User: The target is filamentous hemagglutinin from Pseudomonas.

Target sequence: MKQRQQQTDAFKVKTESGKVYGIAEFTHQIYQEFLNPADNGWANGMKQYKVAGGGNANKKSETEYEIVATGELAVRI

Starting minibinder: DEDLDEYLDEDDLEVLALYDGQYSKTQVKEFFKNAKKWVKKGPKAYKLFKKLKKKYGGSESVSARTLVKVHIVLAKQVQKDAKQ

Structure prediction before any mutation:
């Protein structure tokens, strides 16, 4: 079964103190065959958010991310 | 039978080793919302999806490896449904 991690987005977030982090979104994907072959393709699973410079971020809401290394909350800009 | 490990082969175990940590309730909900889009195309897979969502979908946090296991299990069941 074919599986991959694909970068699916990149964006910036800003903390209350004004610090800006770059975030890359990676999605785990599994290649999937369906009853209708026209539907065949990569099925998306869980996402990971990686901070430029190192470390991870946790998605808290549609706009809010937690920088794991510092515990800071940041808002997508 | 909800033993996710029963579905996994050696290649899947290598994929699990790439994931670490805990995912928040928001990330778990997002996973199940997105998985529904493709899982619903397999009737037995959709039944299994509802059981797994009930078990994990309300959790405050879930390990990354557990969510990858759920994804693999659902994908394998969709593949089995496609062979009918």

Expert: The structures and binding effects here are all computed, and confirming them would take experiments.

User: What do Trp38Val, Lys41His and His71Ile do together in the binder?

Expert: They are predicted to destabilize the complex. Trp38 rests against target Phe34 and Ala43 and hydrogen-bonds to the Asn44 backbone, whereas valine makes only a backbone hydrogen bond to target Gln32. His41 loses lysine's salt bridge to target Asp39. His71 spans target His28 to Ile30 and Ala43 to Gly45, but isoleucine reaches only Ile30. Any of these losses could matter. The starting design remains the parent sequence, on which candidates are built.

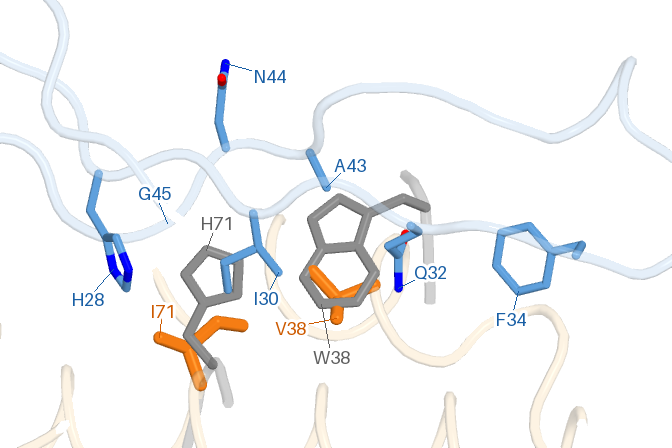
His71Ile and Trp38Val near target Ile30, Gln32 and Phe34, with old side chains gray, new ones orange and target residues blue. In every panel, a dashed line is a polar contact in that particular model; the description keeps to bonds found in a majority of the models.

User: What about Asp12Glu, Glu30His and Leu67Gly?

Expert: This candidate is predicted to destabilize the complex strongly and is dropped. In the parent sequence, Asp12 hydrogen-bonds to target Gln3, Glu30 pairs with target Lys59, and Leu67 lies against target Met46. The variant cannot be placed reliably, so its contacts are unknown. Glycine may weaken the binder's helix, but its effect is not isolated.

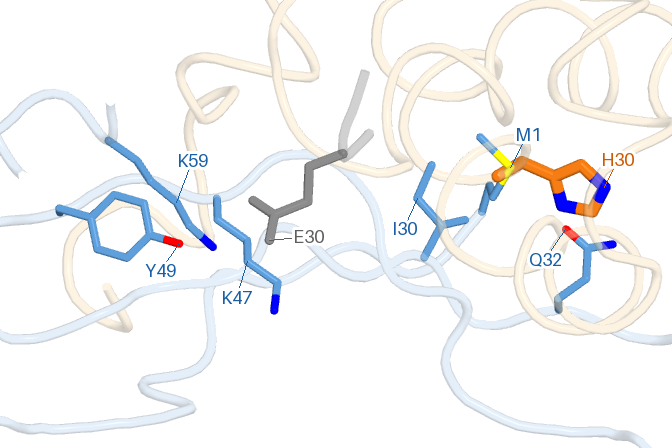
Glu30His, overlaid on the parent's pose, with target Lys47, Tyr49 and Lys59.

User: And Thr26Lys, Trp38Phe and Arg65Lys?

Expert: Strong destabilization is predicted again, so the parent sequence stays. The mutations replace Thr26, which hydrogen-bonds to the target's Lys60 backbone, and remove the ring nitrogen of Trp38, a hydrogen-bond donor. Arg65 has no lasting target contact to lose. The variant's position is too uncertain for its contacts to explain the result.

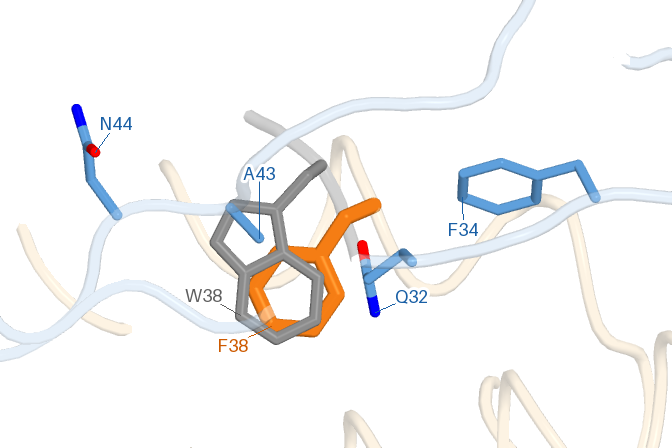
Trp38Phe with target Gln32, Phe34, Ala43 and Asn44.

User: How does Phe31Tyr fare?

Expert: It is predicted to destabilize the complex, and Phe31 is retained. Both rings sit against target Gly45 and Met46, but binder His71 now touches Met46 and loses target His28, Ala43 and Asn44. The added hydroxyl may disturb the fit of this neighboring side chain.

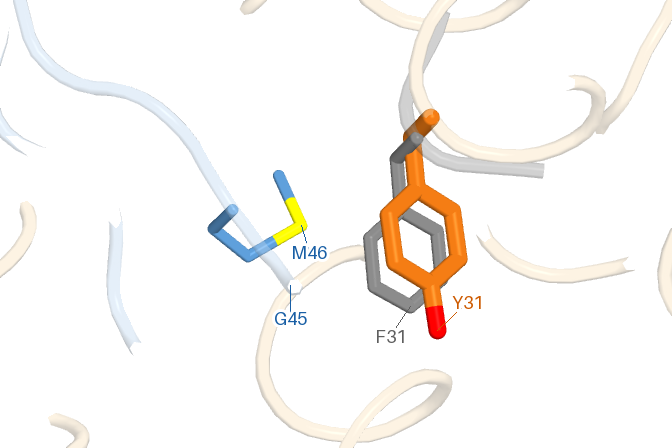
Phe31Tyr beside target Gly45 and Met46.

User: What happens with Val15Leu, Gln22Tyr and Trp38Phe?

Expert: The set is predicted to destabilize the complex greatly and is not kept. Leu15 adds target His28 to valine's Gln3 contact, and Tyr22 only grazes target Asn58. Phe38 touches target Gln32 and Ala43 but loses Phe34 and the hydrogen bond to the Asn44 backbone. That missing bond is a plausible cause, though the mutations cannot be separated.

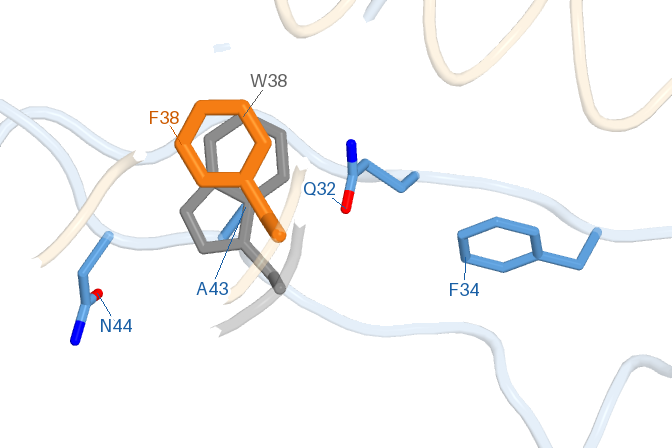
Trp38Phe among target Gln32, Phe34, Ala43 and Asn44.

User: What does Lys41Glu do?

Expert: This mutation is predicted to destabilize the complex, so lysine stays. The binder loop residue still touches target Phe34, but its salt bridge to target Asp39 gives way to two neighboring negative charges. Repulsion probably contributes, and binder His71 and Ala75 also lose hydrogen bonds.

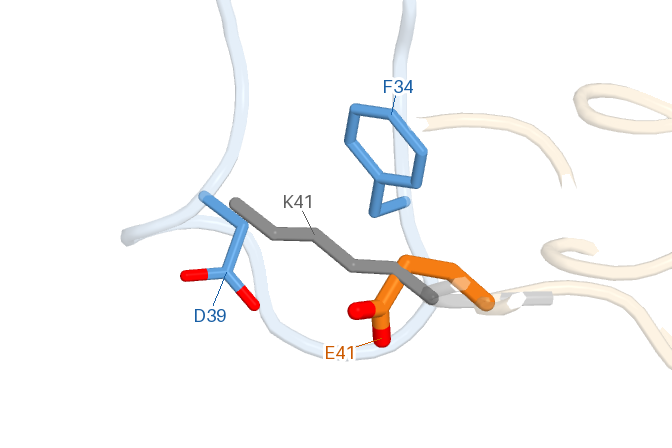
Lys41Glu next to target Phe34 and Asp39.

User: How about Thr26Glu, Gln27Trp and Glu30Trp?

Expert: Together they are predicted to destabilize the complex, and none carries forward. Trp27 extends from target Lys59 across Met46, Lys47 and Tyr49. However, Glu26 trades the hydrogen bond to the target's Lys60 backbone for contact with Ser61, and Trp30 gives up the Lys59 salt bridge without finding a steady partner. The added packing apparently cannot cover the losses.

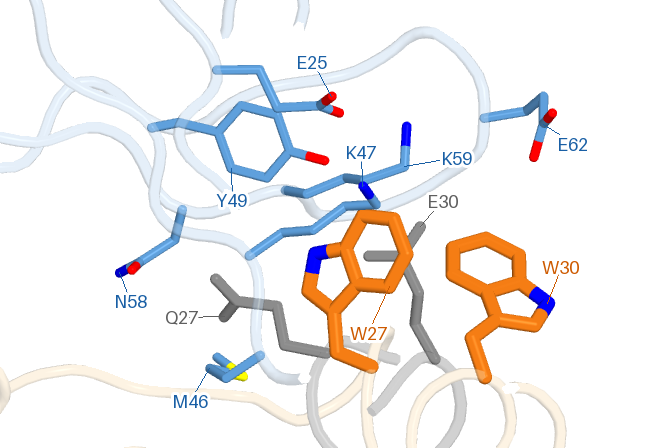
Gln27Trp and Glu30Trp with target Met46, Lys47, Tyr49 and Lys59.

User: And Val15Leu alone?

Expert: Destabilization is predicted, so valine remains. Either side chain touches target Gln3, but with leucine, binder Asp12 loses its hydrogen bond to that residue. The longer side chain may displace this pairing, one helical turn away.

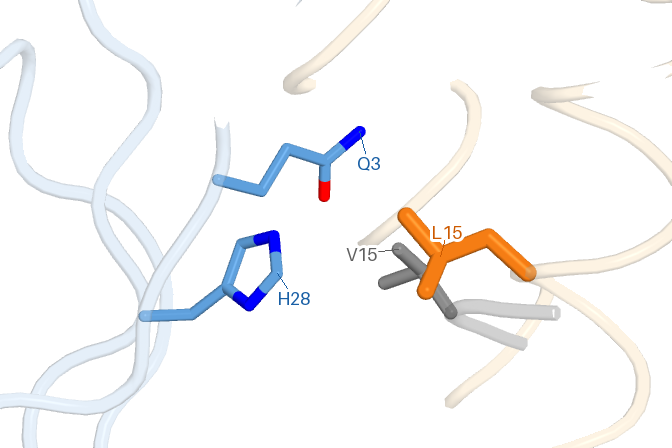
Val15Leu near target Gln3 and His28.

User: What is the effect of His71Gln?

Expert: It is predicted to stabilize the complex, and this candidate becomes the parent sequence. Histidine hydrogen-bonds to the target's Ala43 backbone. Glutamine instead bonds to the backbones of target His28 and Met46 while staying against Ile30 and Gly45. Its flexible amide can donate and accept hydrogen bonds, which probably suits bridging these strands. Binder Asp20 also gains a hydrogen bond to target Asn56.

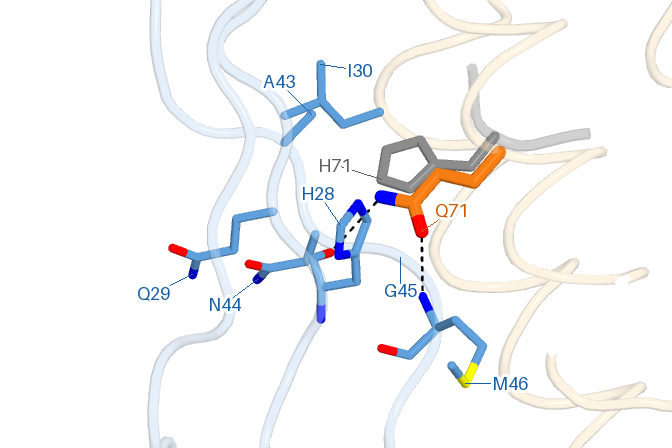
His71Gln with target His28, Ile30, Ala43, Gly45 and Met46.

User: What does Ala75Met do on that background?

Expert: It is predicted to destabilize the complex strongly, so the parent sequence is unchanged. Alanine touches target Ile30 and makes a backbone hydrogen bond to Gln32. Methionine keeps Ile30, loses that bond and reaches target Ala43, while binder Trp38 loses target Ala43 and Phe34. In this setting, methionine may compete with the tryptophan for space.

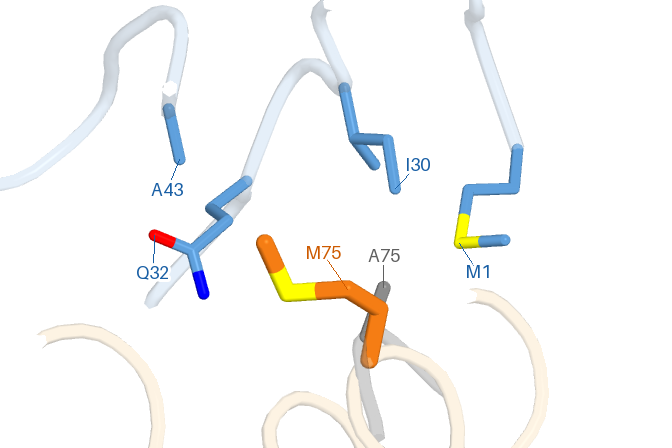
Ala75Met near target Ile30, Gln32 and Ala43.

User: And Gln22Glu?

Expert: Predicted stability is essentially unchanged, and glutamine stays. Both residues merely brush target Asn58, which may be why the added charge matters little. Binder Asp20 loses its bond to target Asn56 at no evident cost.

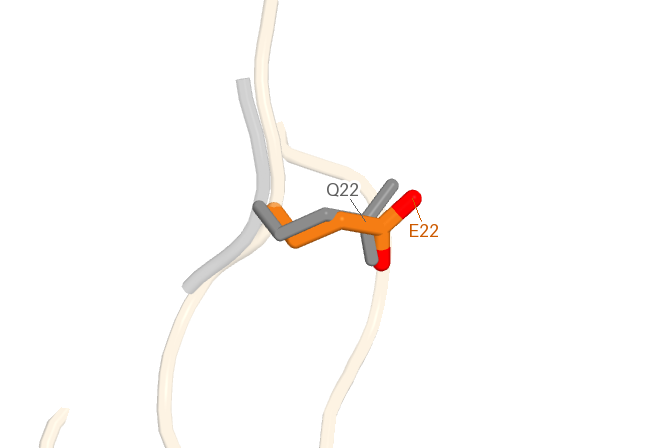
Gln22Glu, with no target residue near enough to draw.

User: What about Glu30Trp by itself?

Expert: A large destabilization is predicted, so Glu30 is kept. Tryptophan lies against target Lys59 and Ser61 but cannot replace glutamate's salt bridge to Lys59. Binder Thr26 also loses its hold on target Lys60. Charge pairing seems more useful here than bulk.

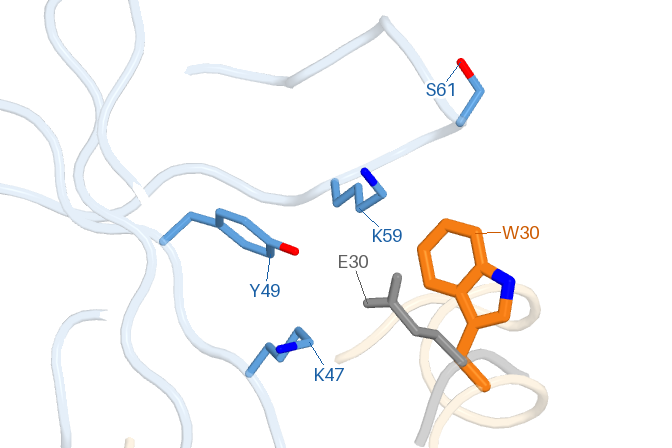
Glu30Trp beside target Lys59 and Ser61.

User: How do Ser24Trp, Gln27Asp and Ala75His fare?

Expert: They are predicted to destabilize the complex and are set aside. Trp24 exchanges serine's hydrogen bond to the target's Lys59 backbone for contact with Gln48 and Asn56. The shorter Asp27 loses target Asn58 and Lys59. His75 touches target Met1, Ile30 and Gln32 but lacks alanine's backbone bond. The lost hydrogen bonds may outweigh the new packing, although no single mutation can be blamed.

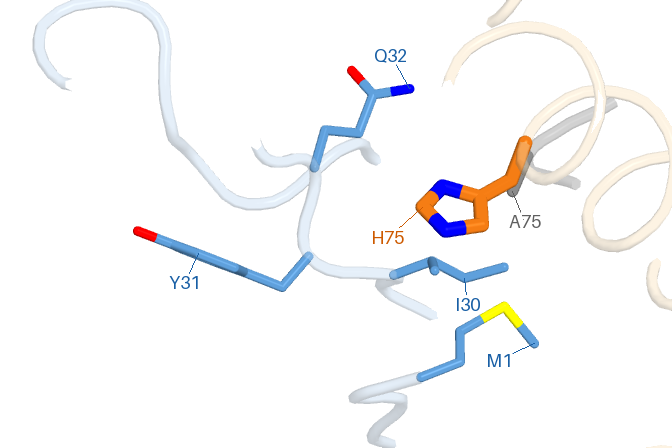
Ala75His with target Met1, Ile30, Tyr31 and Gln32.

User: What happens with Ala75Arg?

Expert: Arginine is predicted to destabilize the complex sharply and is not adopted. It preserves alanine's contacts, reaches target Met1 and adds a hydrogen bond to target Gln32. Elsewhere, though, binder Tyr19 loses its bonds to target Gln5 and His28 and its contact with Met46. Accommodating arginine may shift the binder, making a local gain costly overall.

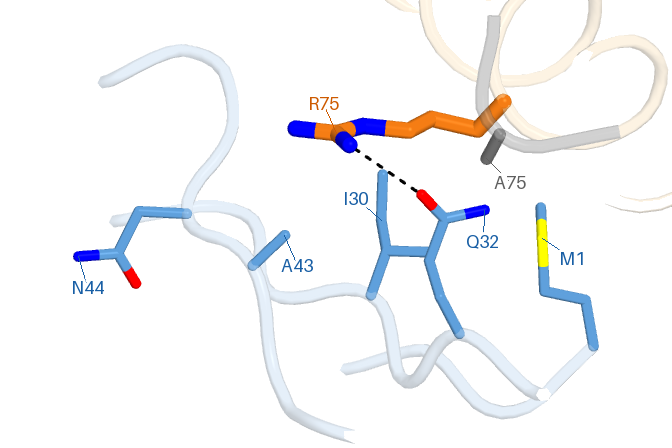
Ala75Arg near target Met1, Ile30 and Gln32.

User: And Val78His?

Expert: This candidate is predicted to destabilize the complex strongly, leaving valine in place. Histidine keeps valine's contact with target Phe34 and adds a hydrogen bond to Gln32, but binder Trp38 and Lys41 both lose Phe34. The larger, more polar ring may disrupt the packing around that target residue.

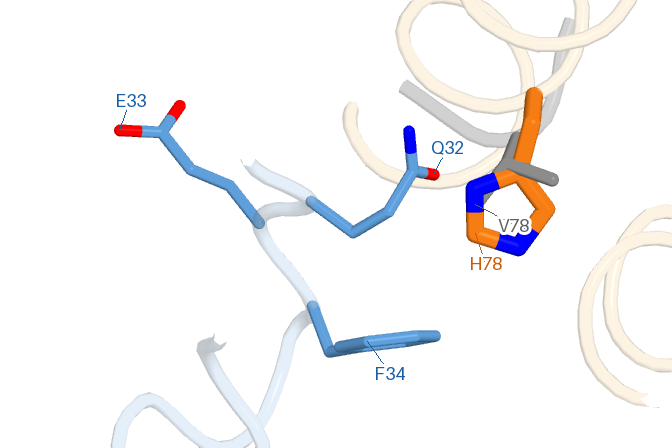
Val78His beside target Gln32, Glu33 and Phe34.

User: What about Tyr23Leu, Thr26Phe and Ala75Met?

Expert: The combination is predicted to stabilize the complex greatly and becomes the parent sequence. Leu23 keeps target Met46 but gives up tyrosine's contacts with Lys47. Phe26 loses threonine's hydrogen bond to target Lys60 and instead spreads along Lys59, Lys60, Ser61 and Glu62, where the side chains' carbon segments may suit a ring. Met75 lies against target Ile30 and Gln32, this time without reaching Ala43. Binder Asp20, Gln27 and Asn34 gain hydrogen bonds to target Gln48, Lys59 and Asn44, respectively.

Since Ala75Met alone is predicted to be strongly destabilizing, its partners may either change how it fits or outweigh its cost. No one mutation can take the credit.

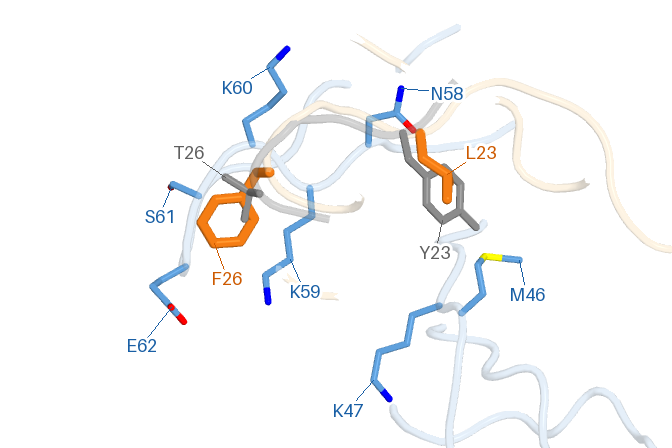
Thr26Phe and Tyr23Leu with target Met46, Lys47 and Asn58 through Glu62.

User: What does Tyr46Leu do?

Expert: It is predicted to leave stability about the same and is not carried forward. Neither residue at binder position 46 makes lasting contact with the target, which probably explains the tolerance, although binder Trp38 loses its contact with target Gly45.

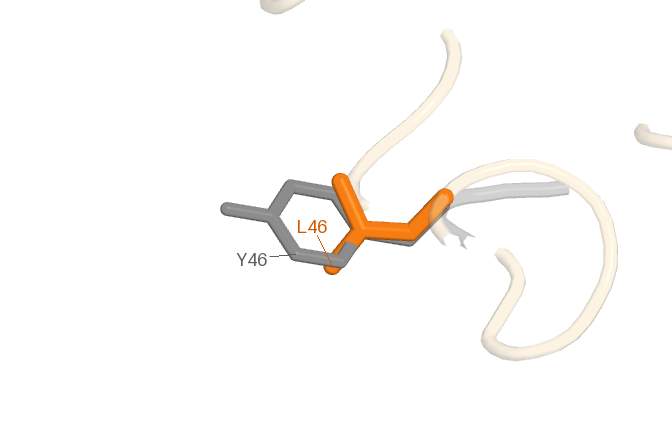
Tyr46Leu, with no target residue close enough to show.

User: Which design comes out best overall?

Expert: The candidate carrying Tyr23Leu, Thr26Phe, His71Gln and Ala75Met. It is predicted to form a far more stable complex than the starting design, with a confidently modelled interface.

Its sequence: DEDLDEYLDEDDLEVLALYDGQLSKFQVKEFFKNAKKWVKKGPKAYKLFKKLKKKYGGSESVSARTLVKVQIVLMKQVQKDAKQ

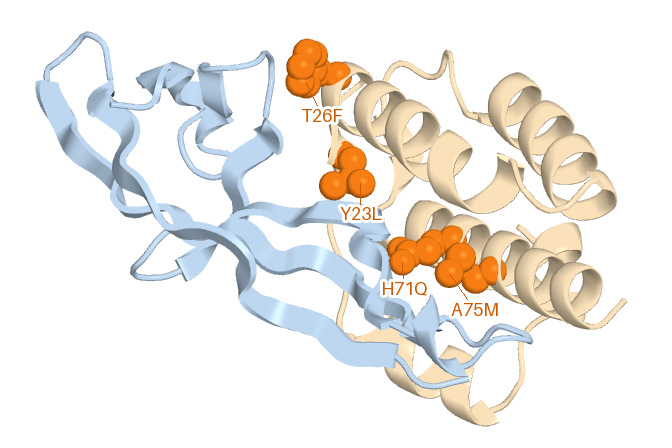
The whole final complex, with the target pale blue, the binder pale orange and side chains that differ from the start as orange spheres.

User: What does this target want from a binder?

Expert: The predictions favor nonpolar packing around target Met46, supplied by binder Tyr19, Leu23, Phe31, Leu67 and Val68, together with hydrogen bonds to the target's strand backbones. Glutamine at binder position 71 has the clearest support, bridging target His28 and Met46. Binder Trp38 bonds to the target's Asn44 backbone and appears worth keeping, though its replacements all come with other mutations.

Around target Lys59 to Glu62, they favor an acidic side chain at binder position 30 and hydrogen-bonding ones at 24 and 27. Aromatic Phe26 is supported as part of a set with Leu23 and Met75.

They disfavor a negative charge at binder position 41, facing target Asp39, and enlarging binder Val15 to leucine, Phe31 to tyrosine or Val78 to histidine. A long side chain at binder position 75 is also disfavored as a lone change. Extra contacts are a poor guide on their own, because a larger residue can gain them while costing interactions elsewhere.